Biochemist: Which surface does this 63-residue minibinder cover on its target, an FHA domain-containing protein from Actinomycetota?

Target: MDEVPGCPHCGGEDFRRSSMFGELSMAEATGDRDPEPEWLDEAREALVTSGDYLAYEDDARVRVVALQGGWTRVGRSLSAHIRFDDPTVSRRHALIHCQDGGARILDDRSLNGVFVNGSRVDMRELEDGDQVHIGRFCLHYLSLREDSERPAPERLGAGAI

Starting binder: RPKYYLRFELGENGTLNVSFPSKKGLLFVIEFFNGKKIKIPEPVEADSLEEFKKKLKELLEKQ

The two are predicted to dock like this:
């Protein structure tokens, strides 16, 4: 009788108030997260300066983009700052705005939408560990901060304070 | 013998690309959008994660 009606697949663990509060609230909009890749902890460990990052697999490599202050364009266009040459990605797919306190992502009139943790969004303030789907790609948002560190956007990525 | 070996390259679109194998053997490439302002430094070696991070941070702060 320990089966909770909220268990979507085998039950027994995804209905936690404390640790799942934010995720459950955000996931209530639409859907579920992917399993975290094994390399994610290693990517996080390699970051040296506070800031906002997007990490994703590209062939046999882990690419980690240090987001700049202000606007970052994501899409298939050659003018995008983060570019995916893939038909599932719109030429102008998403925008990321970084400022003190973090980053937010906006759907830039994409055909396939922007998804955060499985939920389609027009705009979402990102939290550390969020999974962003753009076309068939999953980008992992990483926020590196110290307890009292200023979360200002940096010029050469996340490290210029 | 170094455990960490940083390579620096100028990426397309003017990014500074820092590539290195992780301590778990994955190849990482970290991209920074202001690479055109940096002379491409020589590769840097470090014997520990903390030394690696310190050297990388110092390089980035010279902007």
């Amino acid at each position: 009788m320990d089966e909770v009606p909220g268990c979507p697949h085998c039950g027994g663990e995804d209905f936690r108030r404390s640790s799942m509060f934010g995720e459950l609230s955000m996931a209530e909009a639409t859907g579920d997260r992917d399993p975290e890749p094994e390399w994610l902890d290693e990517a996080r460990e390699a970051l040296v300066t506070s800031g906002d990052y997007l990490a994703y697999e590209d062939d046999a490599r882990v690419r980690v983009v240090a987001l700049q202050g202000g606007w970052t364009r994501v899409g298939r266009s050659l003018s995008a700052h983060i570019r995916f040459d893939d038909p599932t990605v719109s030429r102008r797919h998403a925008l990321i705005h970084c400022q003190d306190g973090g980053a937010r992502i906006l759907d830039d009139r994409s055909l396939n939408g922007v998804f955060v943790n499985g939920s389609r969004v027009d705009m979402r303030e990102l939290e550390d560990g969020d999974q962003v789907h753009i076309g068939r790609f999953c980008l992992h948002y990483l926020s590196l901060r110290e307890d009292s560190e200023r979360p200002a956007p940096e010029r050469l990525g996340a490290g210029a304070i | 013998r170094p455990k960490y070996y940083l390579r620096f390259e100028l990426g397309e679109n003017g990014t500074l690309n820092v590539s290195f194998p992780s301590k778990k053997g994955l190849l990482f490439v970290i991209e920074f959008f202001n690479g055109k302002k940096i002379k491409i430094p020589e590769p840097v070696e470090a014997d520990s994660l903390e030394e690696f991070k310190k050297k990388l941070k110092e390089l980035l702060e010279k902007q």

Structural biologist: An exposed strand edge and the neighbouring helix. The binder's third strand pairs with the backbone of target V62, V64 and A66, while its helix lies against target E45 to V48. All structures and binding outcomes here are computed, not measured. Each variant is built on, and compared with, the best design so far, the incumbent.

Biochemist: Which way does binding move with L27P in the binder?

Structural biologist: Sharply downward, in the prediction. Binder L27 rests against target R61 and makes a backbone hydrogen bond with V62. With proline, no reliable complex emerges. Lacking an amide hydrogen and fitting strands poorly, it probably disrupts the pairing.

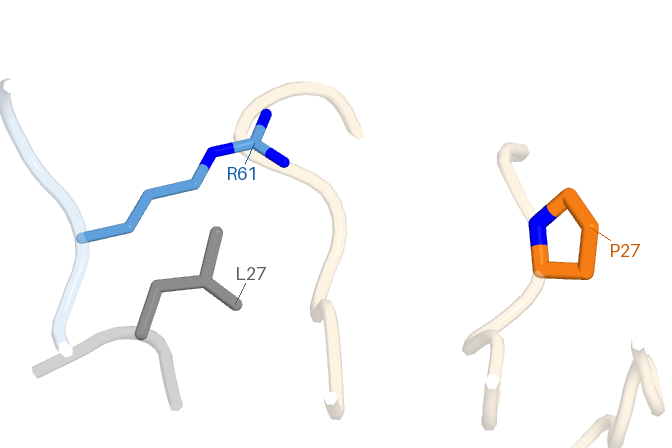
L27P overlaid on the earlier pose near target R61, with the old side chain gray, the new orange and target residues blue. These views use one predicted model apiece and draw its polar contacts as dashes; only those that persist from model to model count as bonds in the text.

Biochemist: Sum up the effect of F20Y with K53S.

Structural biologist: Reduced predicted binding, with no dependable placement. Binder F20 touches target A46, while K53 hydrogen-bonds to the backbone of target E45 and L47 and contacts V48. Serine probably cannot reach that far, though the tyrosine may share the blame.

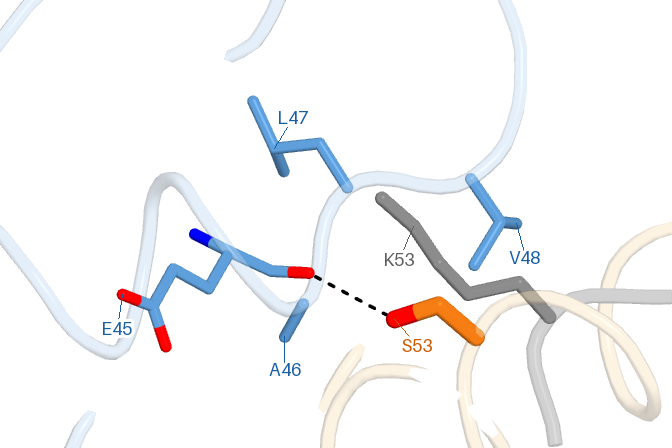
K53S beside target E45, A46, L47 and V48.

Biochemist: Do E12Q, F20M and L27I together increase or decrease binding?

Structural biologist: They decrease it in the model. Position 12 makes no lasting target contact either way, and M20 still meets target A46. I27 keeps the backbone bond but loses target R61, so leucine's shape may matter, though that change isn't isolated.

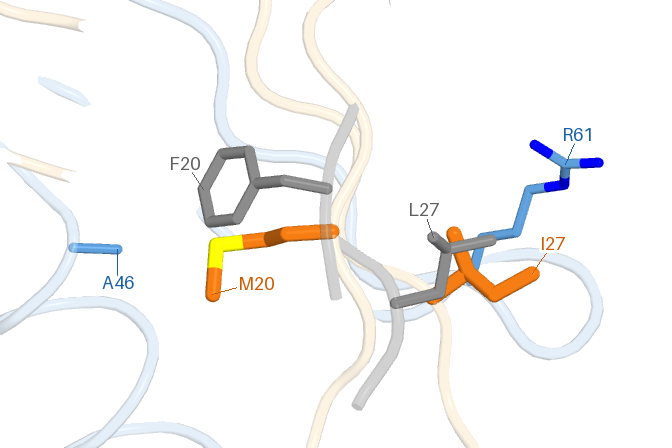
L27I and F20M with target A46 and R61.

Biochemist: What do F32L and F52L do to the strength of the complex?

Structural biologist: They are predicted to weaken it, leaving the docking uncertain. Binder F32 lies against target A66, and F52, in the helix, only grazes target A46. Losing either ring could cost interface contact or support within the binder.

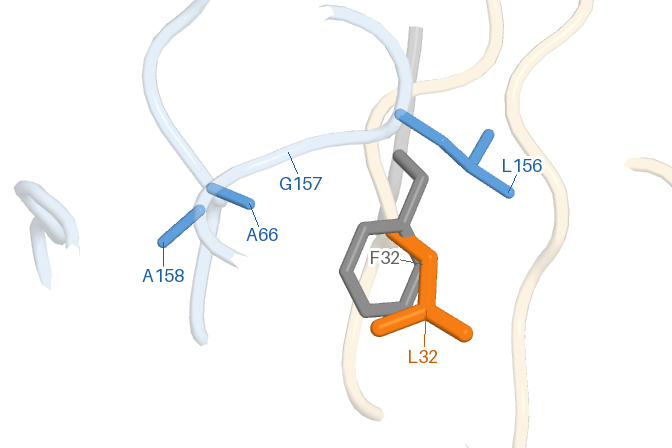
F32L overlaid on the earlier pose, with target A66, L156, G157 and A158.

Biochemist: Stronger or weaker with F33S?

Structural biologist: Much weaker, by prediction. Binder F33, in the loop after the pairing strand, covers target V65, Q68 and H81. Serine yields no trustworthy pose, perhaps because it offers little nonpolar surface and leaves the loop flexible.

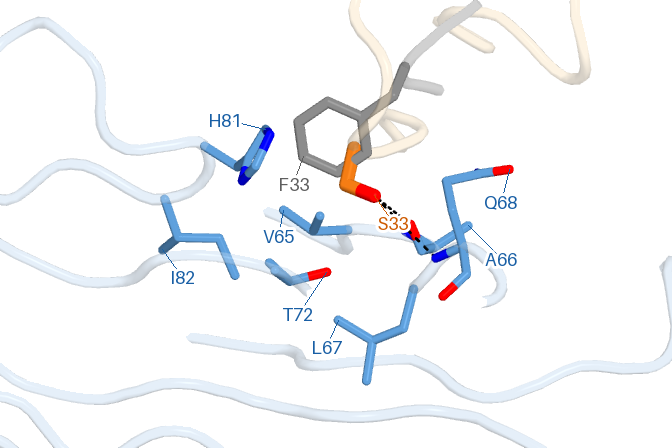
F33S amid target V65, A66, Q68, H81 and their neighbours.

Biochemist: Would you keep V29D with L56I?

Structural biologist: Drop it; predicted binding suffers. D29 retains the backbone bonds to target V62 and V64 and adds a salt bridge to R61, while I56 still touches target V48. The contacts don't explain the loss, although aspartate generally suits strands poorly.

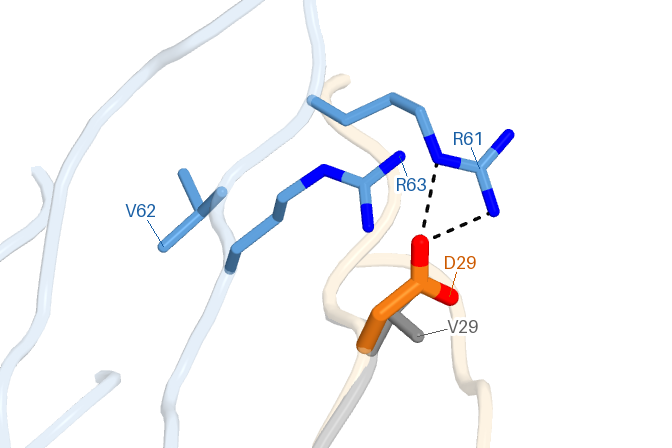
V29D opposite target R61, V62 and R63.

Biochemist: Where does E31I take binding?

Structural biologist: Upward in the model, making this the incumbent. Binder position 31 gives up its salt bridge to target R63 but keeps its backbone bonds to V64 and A66 and its contact with V65. Binder K53 also gains contact with target E45. A strand-favoring, nonpolar side chain beside a valine seems worth more than the charge pair.

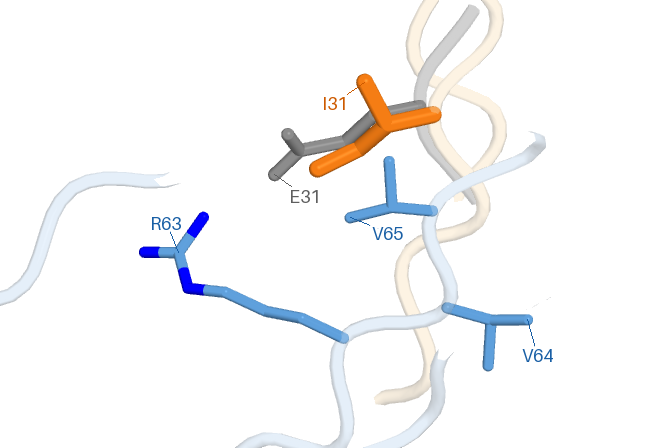
E31I next to target R63, V64 and V65.

Biochemist: What is the consequence of F33W?

Structural biologist: Lower expected binding. Tryptophan keeps target Q68 and H81 and adds a hydrogen bond to the A66 backbone, but loses V65. The larger ring may fit this spot less well.

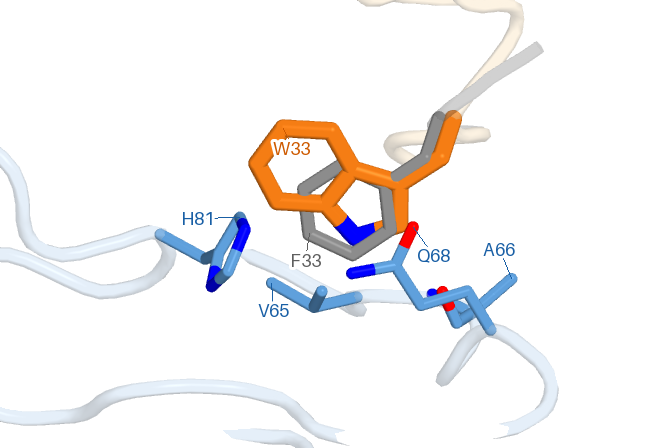
F33W with target V65, A66, Q68 and H81.

Biochemist: How would you classify binding with L26V and F33Y?

Structural biologist: Greatly decreased in the prediction, with no convincing complex. Binder L26 nestles against target W39, A60 and V62, which the shorter valine may not reach. Tyrosine also brings a hydroxyl to the patch F33 covers. Either could be responsible.

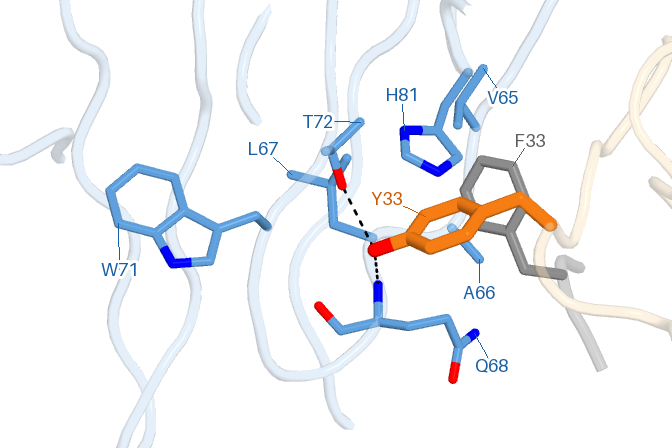
F33Y among target V65, A66, Q68, H81 and nearby residues.

Biochemist: How do K23H and L27W affect the complex's strength?

Structural biologist: They weaken it greatly in the model, and no pose is credible. Binder K23, in a loop, touches target E42 and hydrogen-bonds to it through its backbone. Histidine largely removes a complementary charge, while tryptophan may crowd target R61, where L27 sits.

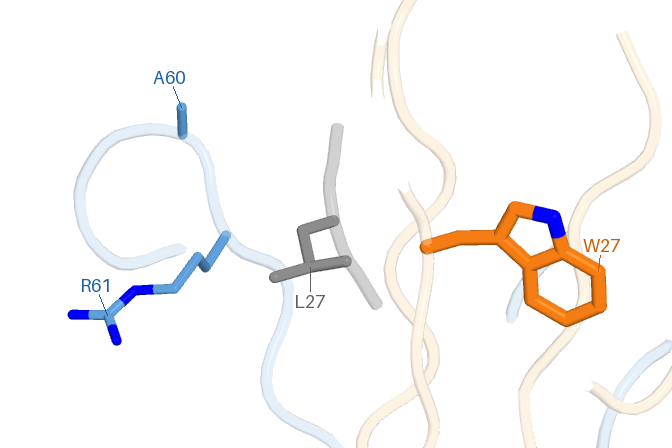
L27W overlaid on the earlier pose beside target A60 and R61.

Biochemist: Is F33L with K57Y stronger or weaker?

Structural biologist: Far weaker, as computed, with the binder's placement unresolved. Leucine may fit F33's patch poorly, or tyrosine may be awkward where binder K57 leans on target V48. This pair can't distinguish the two.

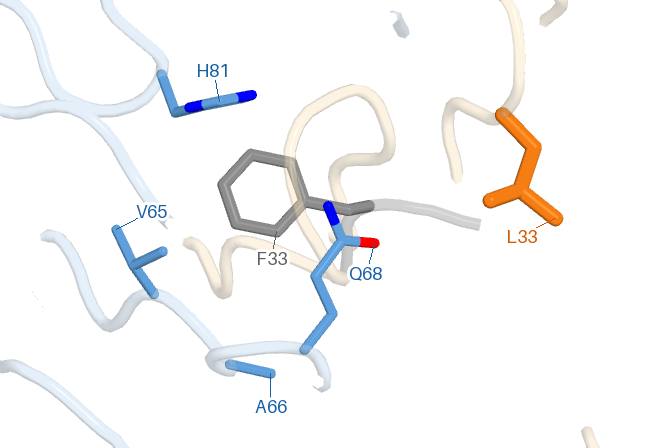
F33L overlaid on the earlier pose, with target V65, A66, Q68 and H81.

Biochemist: Keep or drop F32M?

Structural biologist: Drop it; modelled binding falls. Methionine only brushes target A66, and binder I30 loses target V64, although K53 gains a hydrogen bond to the target's L47 backbone. A flat ring at 32 probably seats this strand better.

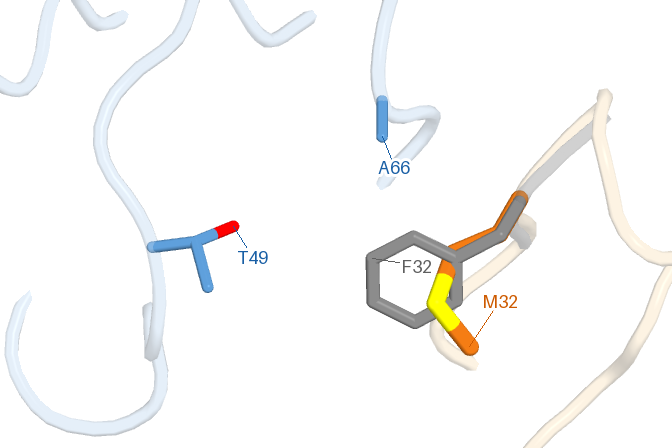
F32M near target T49 and A66.

Biochemist: In which direction do V29T, F33P and F52M move binding?

Structural biologist: Upward, by prediction, and all three enter the incumbent. T29 preserves the backbone bonds to target V62 and V64, and M52 touches target A46 as F52 does. P33 trades target V65 and H81 for A66, keeping Q68. Threonine suits strands and proline may stiffen the loop, but no single change can take the credit.

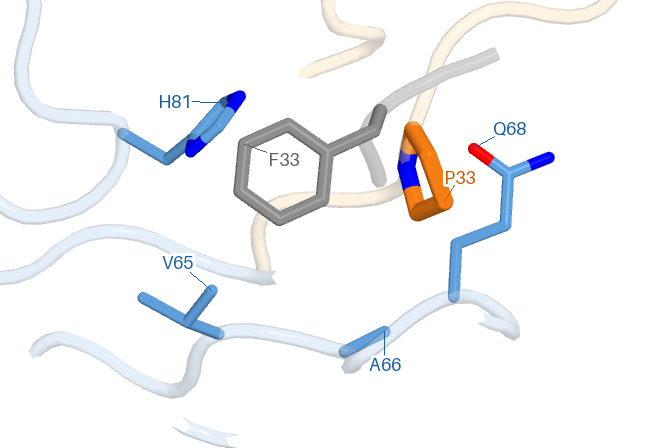
F33P with target V65, A66, Q68 and H81.

Biochemist: Summarise M52L with L56W.

Structural biologist: Reduced binding is expected. L52 loses target A46, while W56 stays on V48. Binder L60 picks up target T49, but I30 loses target V64 and P33 loses A66. The altered helix may be shifting the strand's fit.

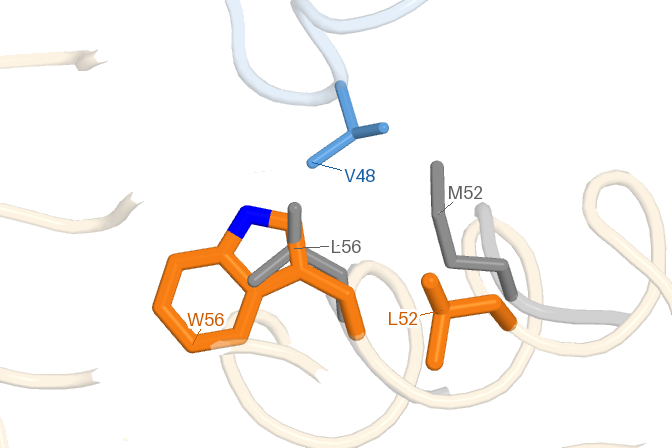
L56W and M52L near target V48, with the old binder overlaid on the new pose.

Biochemist: Increased, decreased or unchanged with F28M and K53L?

Structural biologist: Steeply decreased in the model, without a reliable pose. Binder F28 sits among target W39, E42, A43 and V62, between helix and strand. Methionine may fill that space poorly, and leucine cannot make K53's side-chain hydrogen bond to the target's E45 backbone.

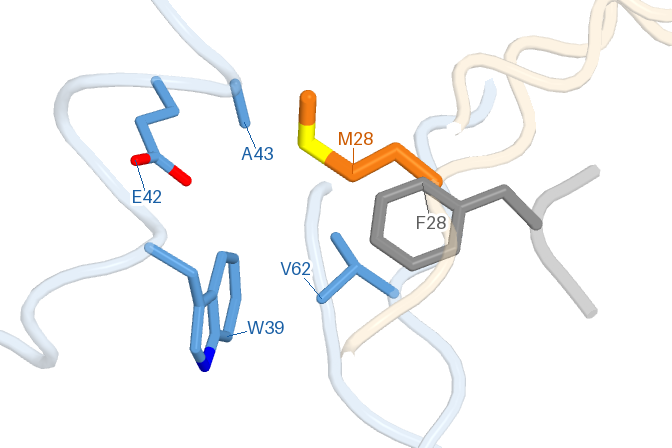
F28M amid target W39, E42, A43 and V62.

Biochemist: What do L26Y and F32Y do to the complex?

Structural biologist: They strengthen it in the prediction, giving a new incumbent. Y26 keeps target W39 and V62, gives up A60, and both touches and hydrogen-bonds to E38. Y32 stays on target A66, though P33 loses that contact. The E38 bond is a plausible cause, but the changes come together.

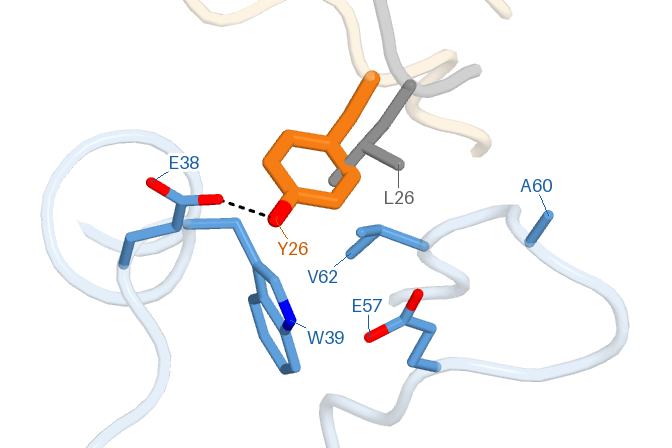
L26Y with target E38, W39, E57, A60 and V62.

Biochemist: Stronger or weaker with F20Y, F28S and L56I?

Structural biologist: Predicted to be much weaker, with no settled docking. Serine would leave F28's space beside target W39 and V62 largely empty. That is the likeliest cause, though F20Y near target A46 and L56I near V48 each appear in an earlier losing variant.

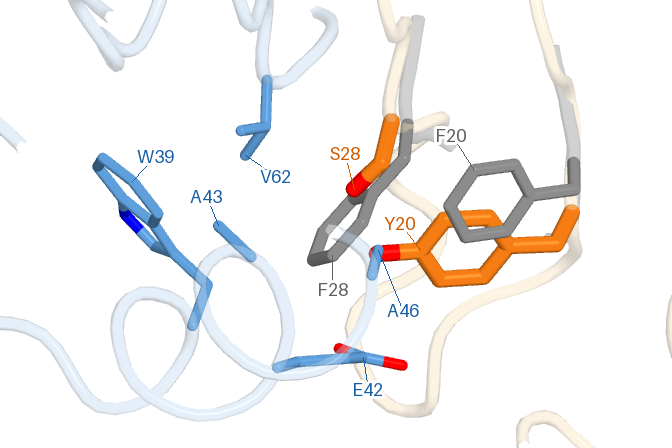
F28S and F20Y with target W39, E42, A43, A46 and V62.

Biochemist: Would you keep R7V with P21K?

Structural biologist: Keep it; predicted binding improves, so it becomes the incumbent. Neither position holds a lasting target contact, before or after. Yet binder S22 and the K24 backbone gain hydrogen bonds to target E42, which K24 also now rests against. Binder F20 loses target A46, K23 stops pressing on E42, and Y26 loses V62. Removing proline may let the loop resettle, though valine could also help the first strand.

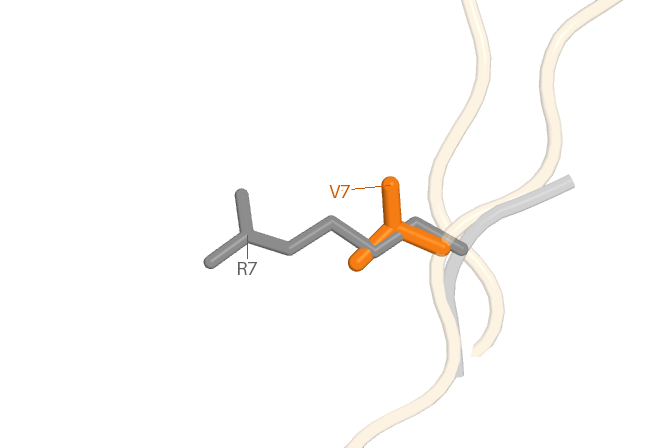
R7V, with no target residue close enough to be drawn.

Biochemist: Which design is best overall?

Structural biologist: That one, carrying R7V, P21K, L26Y, V29T, E31I, F32Y, F33P and F52M. Its predicted binding is far better than the starting design's, and its interface is modelled with confidence.

Final binder: RPKYYLVFELGENGTLNVSFKSKKGYLFTIIYPNGKKIKIPEPVEADSLEEMKKKLKELLEKQ

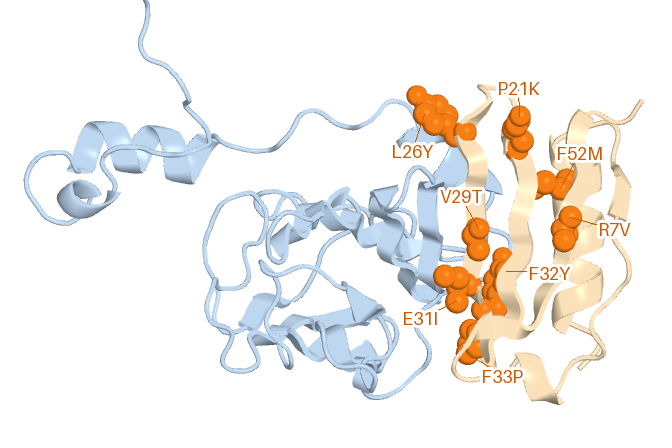
The final complex, with the target pale blue, the binder pale orange and side chains that differ from the start as orange spheres.

Biochemist: So what does this target want from a binder?

Structural biologist: The predictions favor backbone pairing with target V62, V64 and A66, through leucine at binder position 27, threonine or valine at 29, and isoleucine at 31. They favor phenylalanine at 28 between the target's helix and strand, an aromatic ring at 32 over A66, and proline or phenylalanine at 33 near Q68.

Along the target's helix, the favored design offers tyrosine at 26 to E38 and W39, and hydrogen bonds from positions 22 to 24 to E42. It keeps lysine at 53 for the E45 backbone, with L56 and K57 against V48. Many of these preferences rest on combined changes, so they are tentative.

The clearest things to avoid are proline at 27, serine or tryptophan at 33, and methionine at 32; shrinking F28 or K53 also looks risky. Here, a well-fitted strand appears to matter more than salt bridges to target R61 or R63.